Side-chain replacements in a minibinder against holo-[acyl-carrier-protein] synthase

The target is holo-[acyl-carrier-protein] synthase from unclassified Elusimicrobiota.

Target sequence: MDPSFSIGTDIVEVSRVKKLTRNKRFLERIFTPSEIAYCRTKKNSAQHFAVRFAAKEAVWKALSDLGLAGIGHREVGVHRTPSGKPVVSLSGRLKPFEKRITLSLSHTSRTAVAVALFRKKS

Starting binder sequence: MTPEEKREALVASLLPFLARAFPELVRPTLRLYRAGSISAKVARETIYFSGKVIERALEEMTS

Here is the predicted structure of the unmutated complex.
Amino acid sequence: MDPSFSIGTDIVEVSRVKKLTRNKRFLERIFTPSEIAYCRTKKNSAQHFAVRFAAKEAVWKALSDLGLAGIGHREVGVHRTPSGKPVVSLSGRLKPFEKRITLSLSHTSRTAVAVALFRKKS
Amino acid sequence: MTPEEKREALVASLLPFLARAFPELVRPTLRLYRAGSISAKVARETIYFSGKVIERALEEMTS
């Protein structure tokens, strides 16, 4: 019973994401409505957007072995459990893989980091 | 296998993938530092948190 895994990683500068999120079309193309609402409640909203952007990139890389074209950033949502654990919500064609993703996030004042592990079925 | 043995086998199967993850976070951090985009302090903090992120991912996958 040797599970196989794919991994994705990403790091982004908080200031880069802050600049990009000033563009409404970018914001709405990349983030789900619930992510926008959540991040807007935070005092340092740019950091919260940045970790979610890094998470989406990391998850996208981890899923790349599936060979799916055109995975959109909004197809990958990030939320937290009541205990504070970051989890992914996958939509549409990605939904069956949702529970096979482990996500880990952190940030400094200037950078956000993410690691995603995707457990592929044997 | 006991639950503990299954957990160790899972960890062993994950180690090659996780060992790849750390350099993939460190290299871009060093590039940002050398480009002047982040200070040495921020780079050090970013590398520290990269290790914690990887460790947490391993912990979550094996629990």
């Amino acid at each position: 019973m040797d599970p196989s895994f794919s991994i994705g990683t990403d790091i982004v500068e908080v200031s880069r994401v802050k600049k990009l999120t000033r563009n409404k079309r970018f914001l709405e193309r990349i983030f789900t409505p619930s992510e926008i609402a959540y991040c807007r409640t935070k005092k340092n909203s740019a950091q919260h957007f940045a970790v979610r952007f890094a998470a989406k990139e990391a998850v996208w890389k981890a899923l790349s072995d599936l060979g799916l074209a055109g995975i959109g950033h909004r197809e990958v949502g990030v939320h937290r459990t009541p205990s504070g654990k970051p989890v992914v919500s996958l939509s549409g064609r990605l939904k069956p893989f949702e529970k096979r993703i482990t996500l880990s996030l952190s940030h400094t004042s200037r950078t956000a980091v993410a690691v995603a592990l995707f457990r592929k079925k044997s | 296998m006991t639950p503990e043995e299954k957990r160790e086998a899972l960890v062993a199967s994950l180690l090659p993938f996780l060992a790849r993850a750390f350099p993939e976070l460190v290299r871009p951090t060093l590039r940002l530092y050398r480009a002047g985009s982040i200070s040495a302090k921020v780079a050090r903090e970013t590398i520290y948190f990269s290790g914690k992120v990887i460790e947490r991912a391993l912990e979550e996958m094996t629990s």

Every structure here is computed, and every binding outcome is inferred from those models without any measurement.

Problem: The starting binder is the first template. What follows from changing its Ala21 to Asn in helix 1 and Ala57 to Ile in helix 2?

Solution: The pair is predicted to weaken binding greatly. In the template, Ala21 rests on target Ile7, while Ala57 only grazes target Thr102, Ser104, Val115 and Leu117. The mutant cannot be placed reliably on the target, so its contacts cannot show which replacement is responsible.

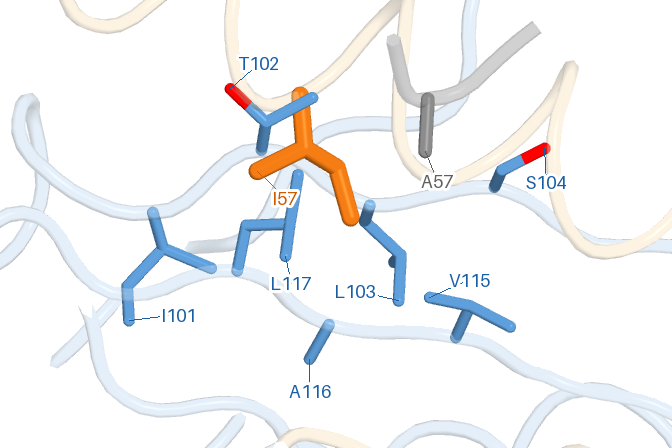
Ala57 to Ile, laid onto the template's pose near target Thr102, Val115 and Leu117, with the old side chain gray, the new one orange and target residues blue. In every panel, a dashed line is a polar contact in that particular model; the text counts only contacts that most of the models share.

Problem: How does the binder fare with Ser13 to Trp and Leu18 to Val, both in helix 1?

Solution: These replacements are predicted to impair binding severely. Ser13 lightly touches target Phe5, Leu18 has no consistent target partner, and the mutant has no dependable pose. A bulky tryptophan might crowd the interface, or valine might destabilize the helix, but the contacts settle neither possibility.

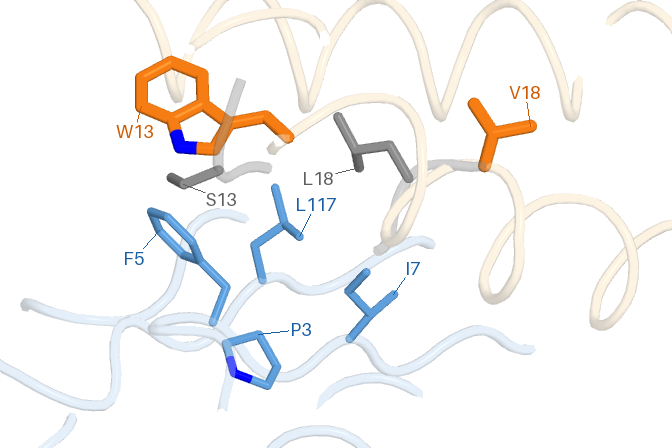
Ser13 to Trp and Leu18 to Val, with target Pro3, Phe5, Ile7 and Leu117.

Problem: What happens with Phe17 to Ile in helix 1 and Val53 to Asp in helix 2?

Solution: Binding is predicted to weaken sharply. Phe17 lies against target Phe5. Val53 makes a backbone hydrogen bond to target Ser104 and nestles among Ser104, Leu105, Ser106, Val113 and Val115. No reliable complex emerges for the mutant, plausibly because burying a charge against these strands is costly.

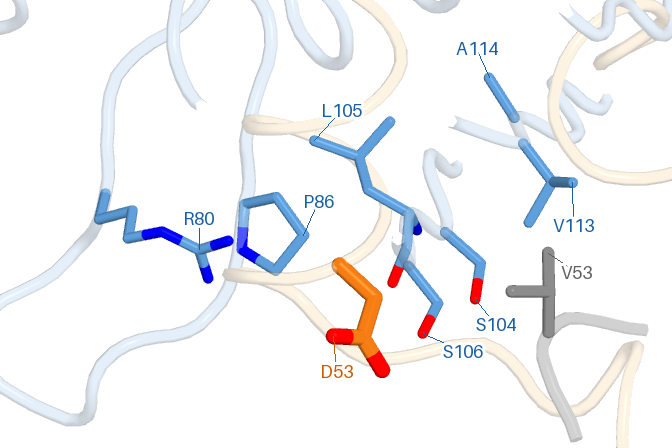
Val53 to Asp, laid onto the template's pose beside target Ser104, Leu105, Ser106 and Val113.

Problem: What does Ala57 to Ile in helix 2 do alone?

Solution: It is predicted to strengthen binding greatly, and this mutant becomes the template. Where alanine scarcely reaches the target, isoleucine fits against target Thr102, Leu103, Ser104, Val115 and Leu117. Filling this space with a larger nonpolar group apparently outweighs the loss of binder Met61's contact with target Phe5. The result also implicates Asn21 in the first mutant, which differs from this one only there.

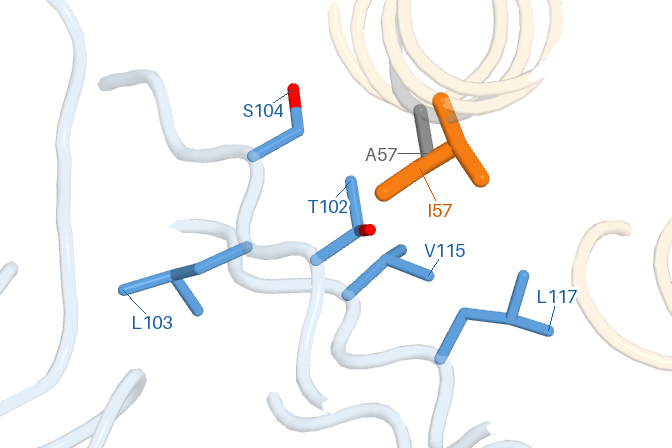
Ala57 to Ile, with target Thr102, Leu103, Ser104, Val115 and Leu117.

Problem: On the Ile57 template, what is the effect of Ala21 to Ser with Ile57 to Val?

Solution: The combination is predicted to weaken binding. Ser21 preserves the contact with target Ile7, but Val57 keeps only target Val115 and Leu117, losing Thr102, Leu103 and Ser104. Valine is one carbon smaller and probably fills the space less well, although the polar serine may also contribute.

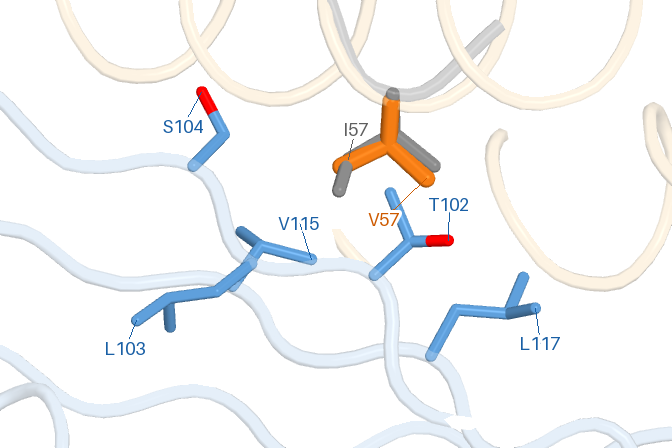
Ile57 to Val, with target Thr102, Leu103, Ser104, Val115 and Leu117.

Problem: How does Ser13 to Glu in helix 1 compare with the template?

Solution: Predicted binding is about the same, and the replacement is not carried forward. Serine just brushes target Phe5, whereas the longer glutamate lies against it and hydrogen bonds to target Ser4. Binder Met61 also regains Phe5. These additional contacts bring no clear advantage here.

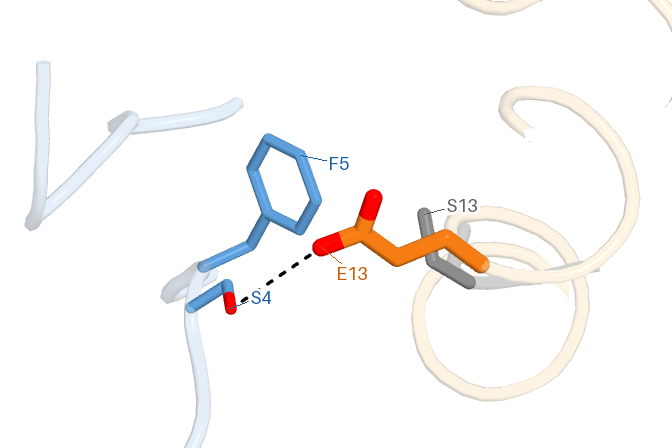
Ser13 to Glu beside target Ser4 and Phe5.

Problem: What comes of Met61 to Ser, near the end of helix 2?

Solution: This is predicted to leave binding essentially unchanged, and the template keeps methionine. Met61 rests on target Thr102 and Leu117, which serine hardly reaches, and binder Glu60 also loses its contact with Thr102. Packing at this end of the helix seems to matter little.

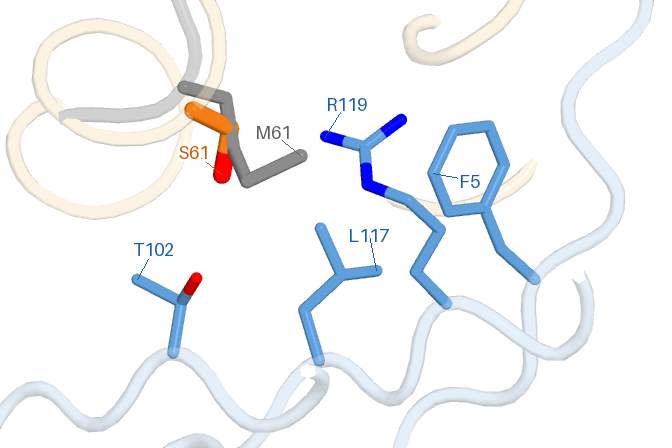
Met61 to Ser, with target Phe5, Thr102, Leu117 and Arg119.

Problem: What results from Ala21 to Gly in helix 1 and Ile38 to Leu in the binder's loop?

Solution: Together they are predicted to impair binding greatly. Either loop residue contacts target Thr111. Glycine, however, trades alanine's packing against target Ile7 for faint contact with Ile7 and Thr9, and binder Leu25 loses target Val113. Removing a methyl group and loosening the helix could explain the outcome, though neither replacement is tested alone.

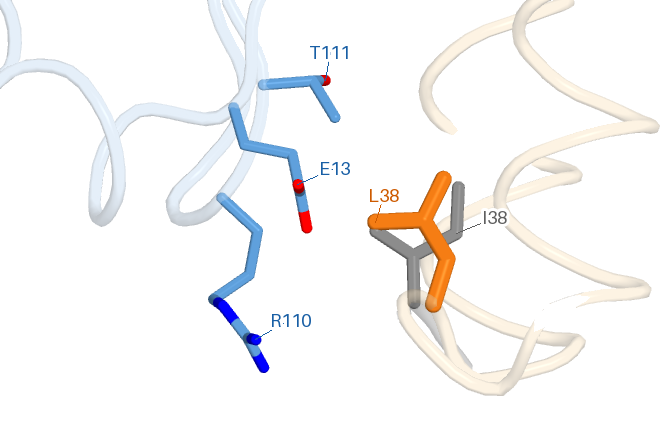
Ile38 to Leu, with target Glu13, Arg110 and Thr111.

Problem: How does the binder respond to Leu25 to Glu in helix 1 and Ile57 to Leu in helix 2?

Solution: Much weaker binding is predicted. Leu25 normally covers target Thr9, Ile11 and Val113, and Ile57 fills the site around target Val115 and Leu117. The mutant has no trustworthy pose. Glutamate brings charge to a largely nonpolar patch and leucine branches differently from isoleucine, so either could be at fault.

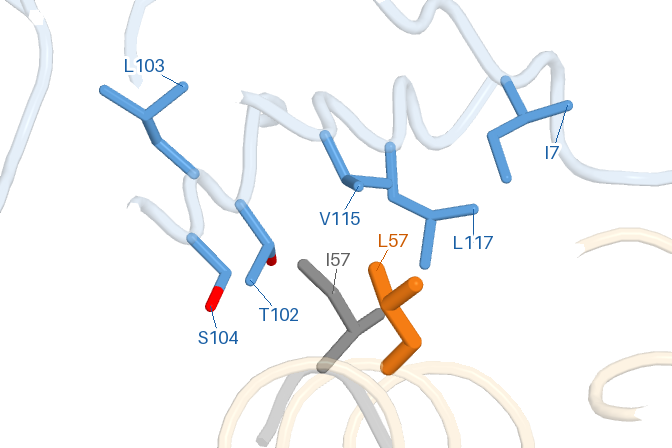
Ile57 to Leu, with target Thr102, Ser104, Val115 and Leu117.

Problem: What does Val53 to Ser in helix 2 do?

Solution: This single replacement is predicted to weaken binding greatly. Valine's backbone hydrogen bond to target Ser104 and all its strand packing disappear, and serine finds no stable partner. The binder shifts, and its Glu24, Leu32 and Glu60 stop packing against target Thr9, Glu13 and Lys85, respectively. The nonpolar valine thus appears to anchor the wider interface.

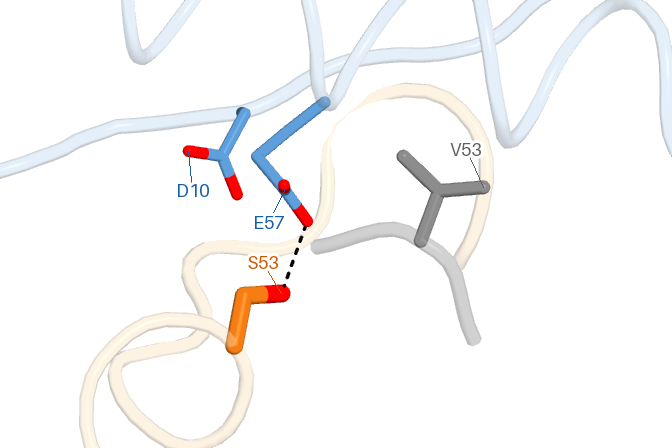
Val53 to Ser, with the template laid onto the new pose near target Asp10 and Glu57.

Problem: What is the outcome of Phe49 to Thr with Ile57 to Phe, both in helix 2?

Solution: The pair is predicted to impair binding severely. The pose changes: Phe49 lies on target Ser106 and Thr108, but Thr49 takes over Val53's former site, including the backbone hydrogen bond to target Ser104. Phe57 keeps only target Leu117 from isoleucine's partners and adds Arg119. The helix seems to slip by about a turn, perhaps because the ring is too large for isoleucine's site.

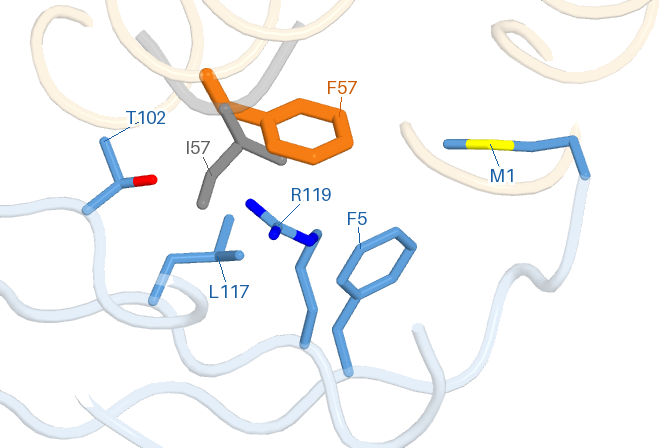
Ile57 to Phe, with the template laid onto the new pose near target Phe5, Leu117 and Arg119.

Problem: What happens when helix 1 carries Phe17 to Ile and Leu25 to Asp?

Solution: Binding is predicted to weaken drastically. In the template, Phe17 contacts target Pro3 and Phe5, and Leu25 contacts target Thr9, Ile11 and Val113. The mutant's placement is uncertain. As with Glu25 earlier, an acidic group on that patch is a reasonable suspect, but this pair does not isolate it.

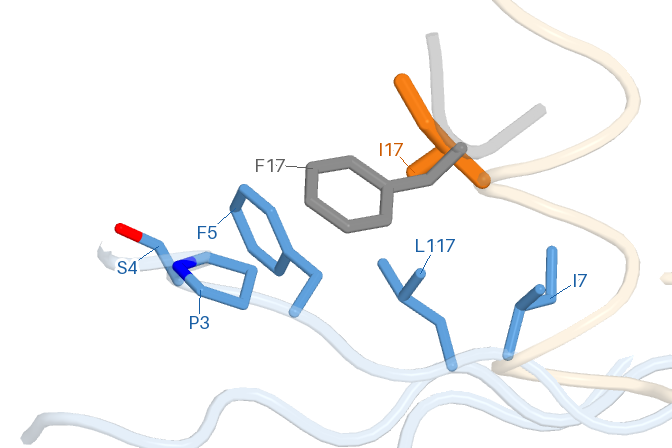
Phe17 to Ile, laid onto the template's pose near target Pro3, Phe5 and Ile7.

Problem: How do Leu14 to Tyr in helix 1 and Phe49 to Val in helix 2 affect the binder?

Solution: They are predicted to impair binding greatly. Leu14 sits against target Phe5 and Leu117, and Phe49 against target Ser106 and Thr108, while the mutant yields no convincing pose. Tyrosine may be too bulky for the first site, or valine too small for the second.

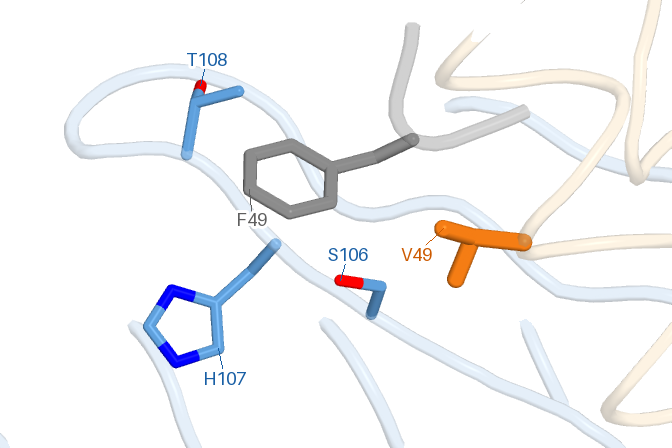
Phe49 to Val, laid onto the template's pose beside target Ser106, His107 and Thr108.

Problem: What follows from Leu10 to Gly and Leu25 to Met in helix 1?

Solution: These changes are predicted to weaken binding sharply. Gly10 loses leucine's slight touch on target Phe5. Met25 keeps target Thr9, Ile11 and Val113 and adds Val115, and binder Met61 regains Phe5. However, binder Glu24, Ile38 and Glu60 lose their packing against target Thr9, Thr111 and Lys85, respectively. Glycine may loosen the helix, or the longer methionine may unsettle the fit elsewhere.

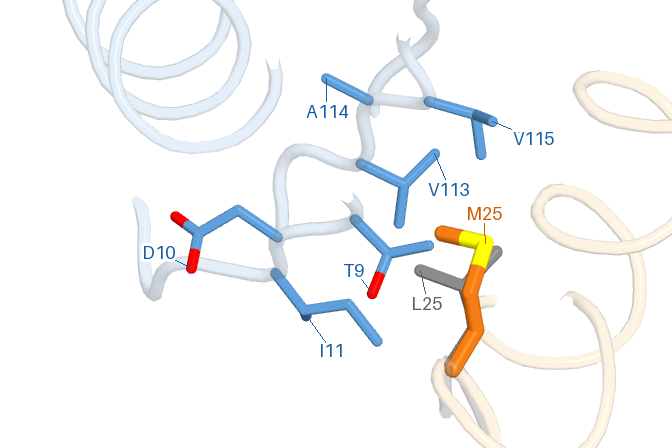
Leu25 to Met, with target Thr9, Ile11, Val113 and Val115.

Problem: What is the effect of Ser13 to Glu with Phe17 to Ile in helix 1?

Solution: The pair is predicted to improve binding, and both replacements join Ile57 in the template. Binder Glu13 again hydrogen bonds to target Ser4 and lies on Phe5, which serine only skims. Ile17 keeps target Phe5 and exchanges Pro3 for Ile7. Binder Leu10 and Met61 also settle against Phe5, while Glu24 loosens from target Thr9. Since Glu13 alone changes little, isoleucine's fit on the nonpolar strand probably contributes, though it may depend on the glutamate. The earlier mutants containing Ile17 likely suffer from their aspartates.

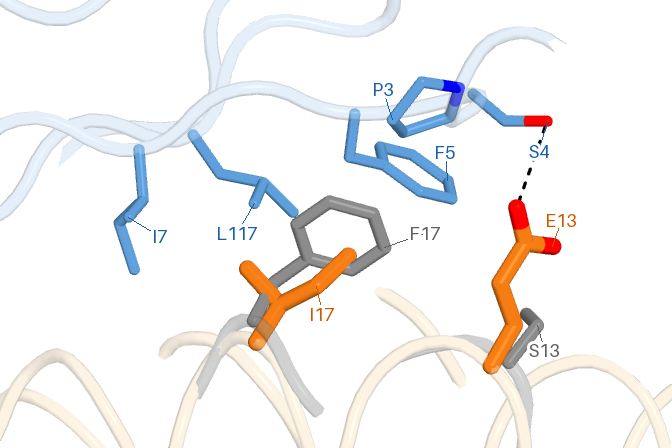
Phe17 to Ile and Ser13 to Glu, with target Pro3, Ser4, Phe5 and Ile7.

Problem: On this template, what results from Val53 to Asp and Ile54 to Ala in helix 2?

Solution: This combination is predicted to impair binding severely. Val53 engages target Ser104, Leu105, Ser106 and Val115, whereas Ile54 only skims Val115. The mutant cannot be positioned with confidence. Losing the nonpolar anchor would fit every mutant at position 53, although Ala54 may add to the cost.

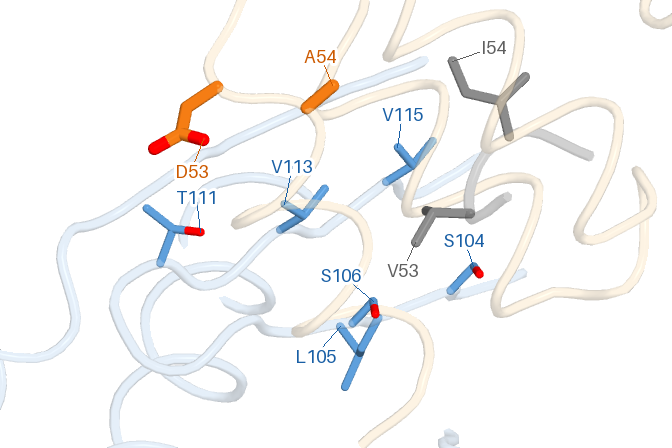
Val53 to Asp and Ile54 to Ala, laid onto the template's pose near target Ser104, Ser106 and Val115.

Problem: How does Ser37 to His in the binder's loop fare?

Solution: No appreciable change in binding is predicted, so serine stays. Ser37 makes glancing contact with target Glu13 and Arg110, while the larger histidine rests against that glutamate. One more contact at the edge of the site apparently adds little.

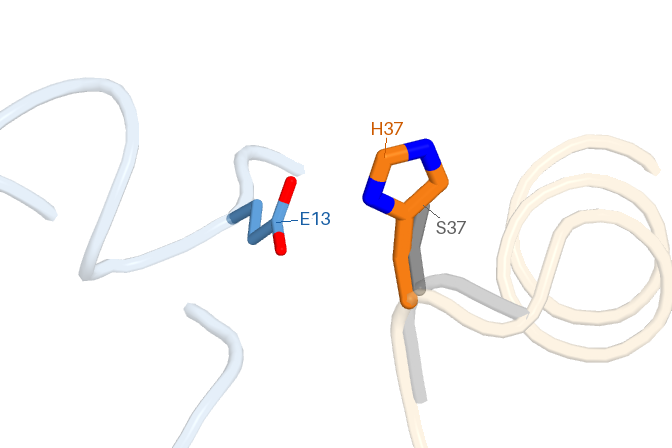
Ser37 to His beside target Glu13.

Problem: What does Leu25 to Asp in helix 1 do alone?

Solution: It is predicted to weaken binding greatly. Leucine covers target Thr9, Ile11 and Val113, and with aspartate no reliable complex is modelled. Here the effect belongs to a single replacement, probably because a short, charged side chain can neither cover this patch nor shed its water cheaply.

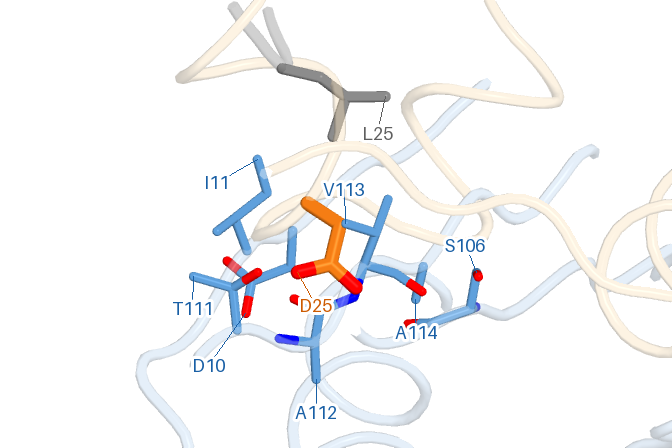
Leu25 to Asp, laid onto the template's pose near target Asp10, Ile11 and Val113.

Problem: What comes of Glu24 to Gln in helix 1?

Solution: Binding is predicted to hold about level, and the template is retained. Glutamate hardly reaches target Thr9, whereas glutamine packs against it and forms a hydrogen bond. That bond may merely replace one made with water.

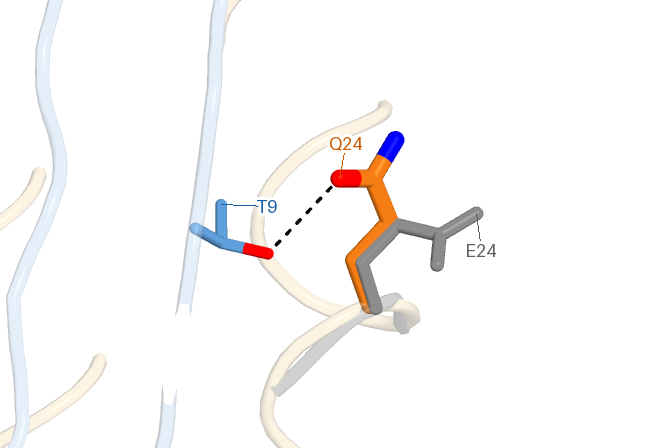
Glu24 to Gln beside target Thr9.

The best design overall carries Ser13 to Glu, Phe17 to Ile and Ala57 to Ile. Together they are predicted to strengthen binding greatly relative to the start, and the interface is modelled with confidence.

Final binder sequence: MTPEEKREALVAELLPILARAFPELVRPTLRLYRAGSISAKVARETIYFSGKVIERILEEMTS

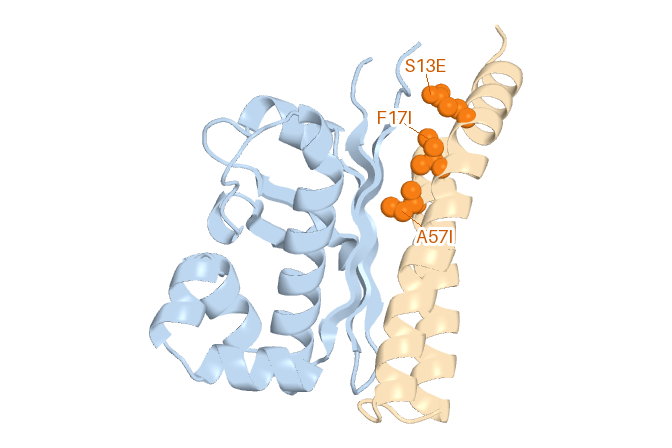
The whole final complex, with the target pale blue, the binder pale orange and side chains that differ from the start as orange spheres.

The predictions favor a binder whose two helices lay closely fitted nonpolar side chains across the target's strands. The clearest cases are binder Leu25 on target Thr9, Ile11 and Val113, binder Val53 on target Ser104 to Ser106 and Val115, and binder Ile57 on target Thr102 to Ser104, Val115 and Leu117. At position 57, alanine appears too small, and valine, leucine and phenylalanine occur only in paired mutants with weaker predicted binding.

With less direct evidence, the models favor binder Leu10, Leu14, Ile17 and a small Ala21 along target Phe5 and Ile7, binder Glu13 reaching target Ser4, and binder Phe49 over target Ser106 and Thr108. Binder Thr46 hydrogen bonds to target Thr111 and binder Glu60 forms a salt bridge with target Lys85, though neither position is varied. The replacements at positions 24, 37 and 61 make little predicted difference. The predictions argue against acidic residues at 25, polar or acidic ones at 53, asparagine at 21 and, more tentatively, glycine in helix 1.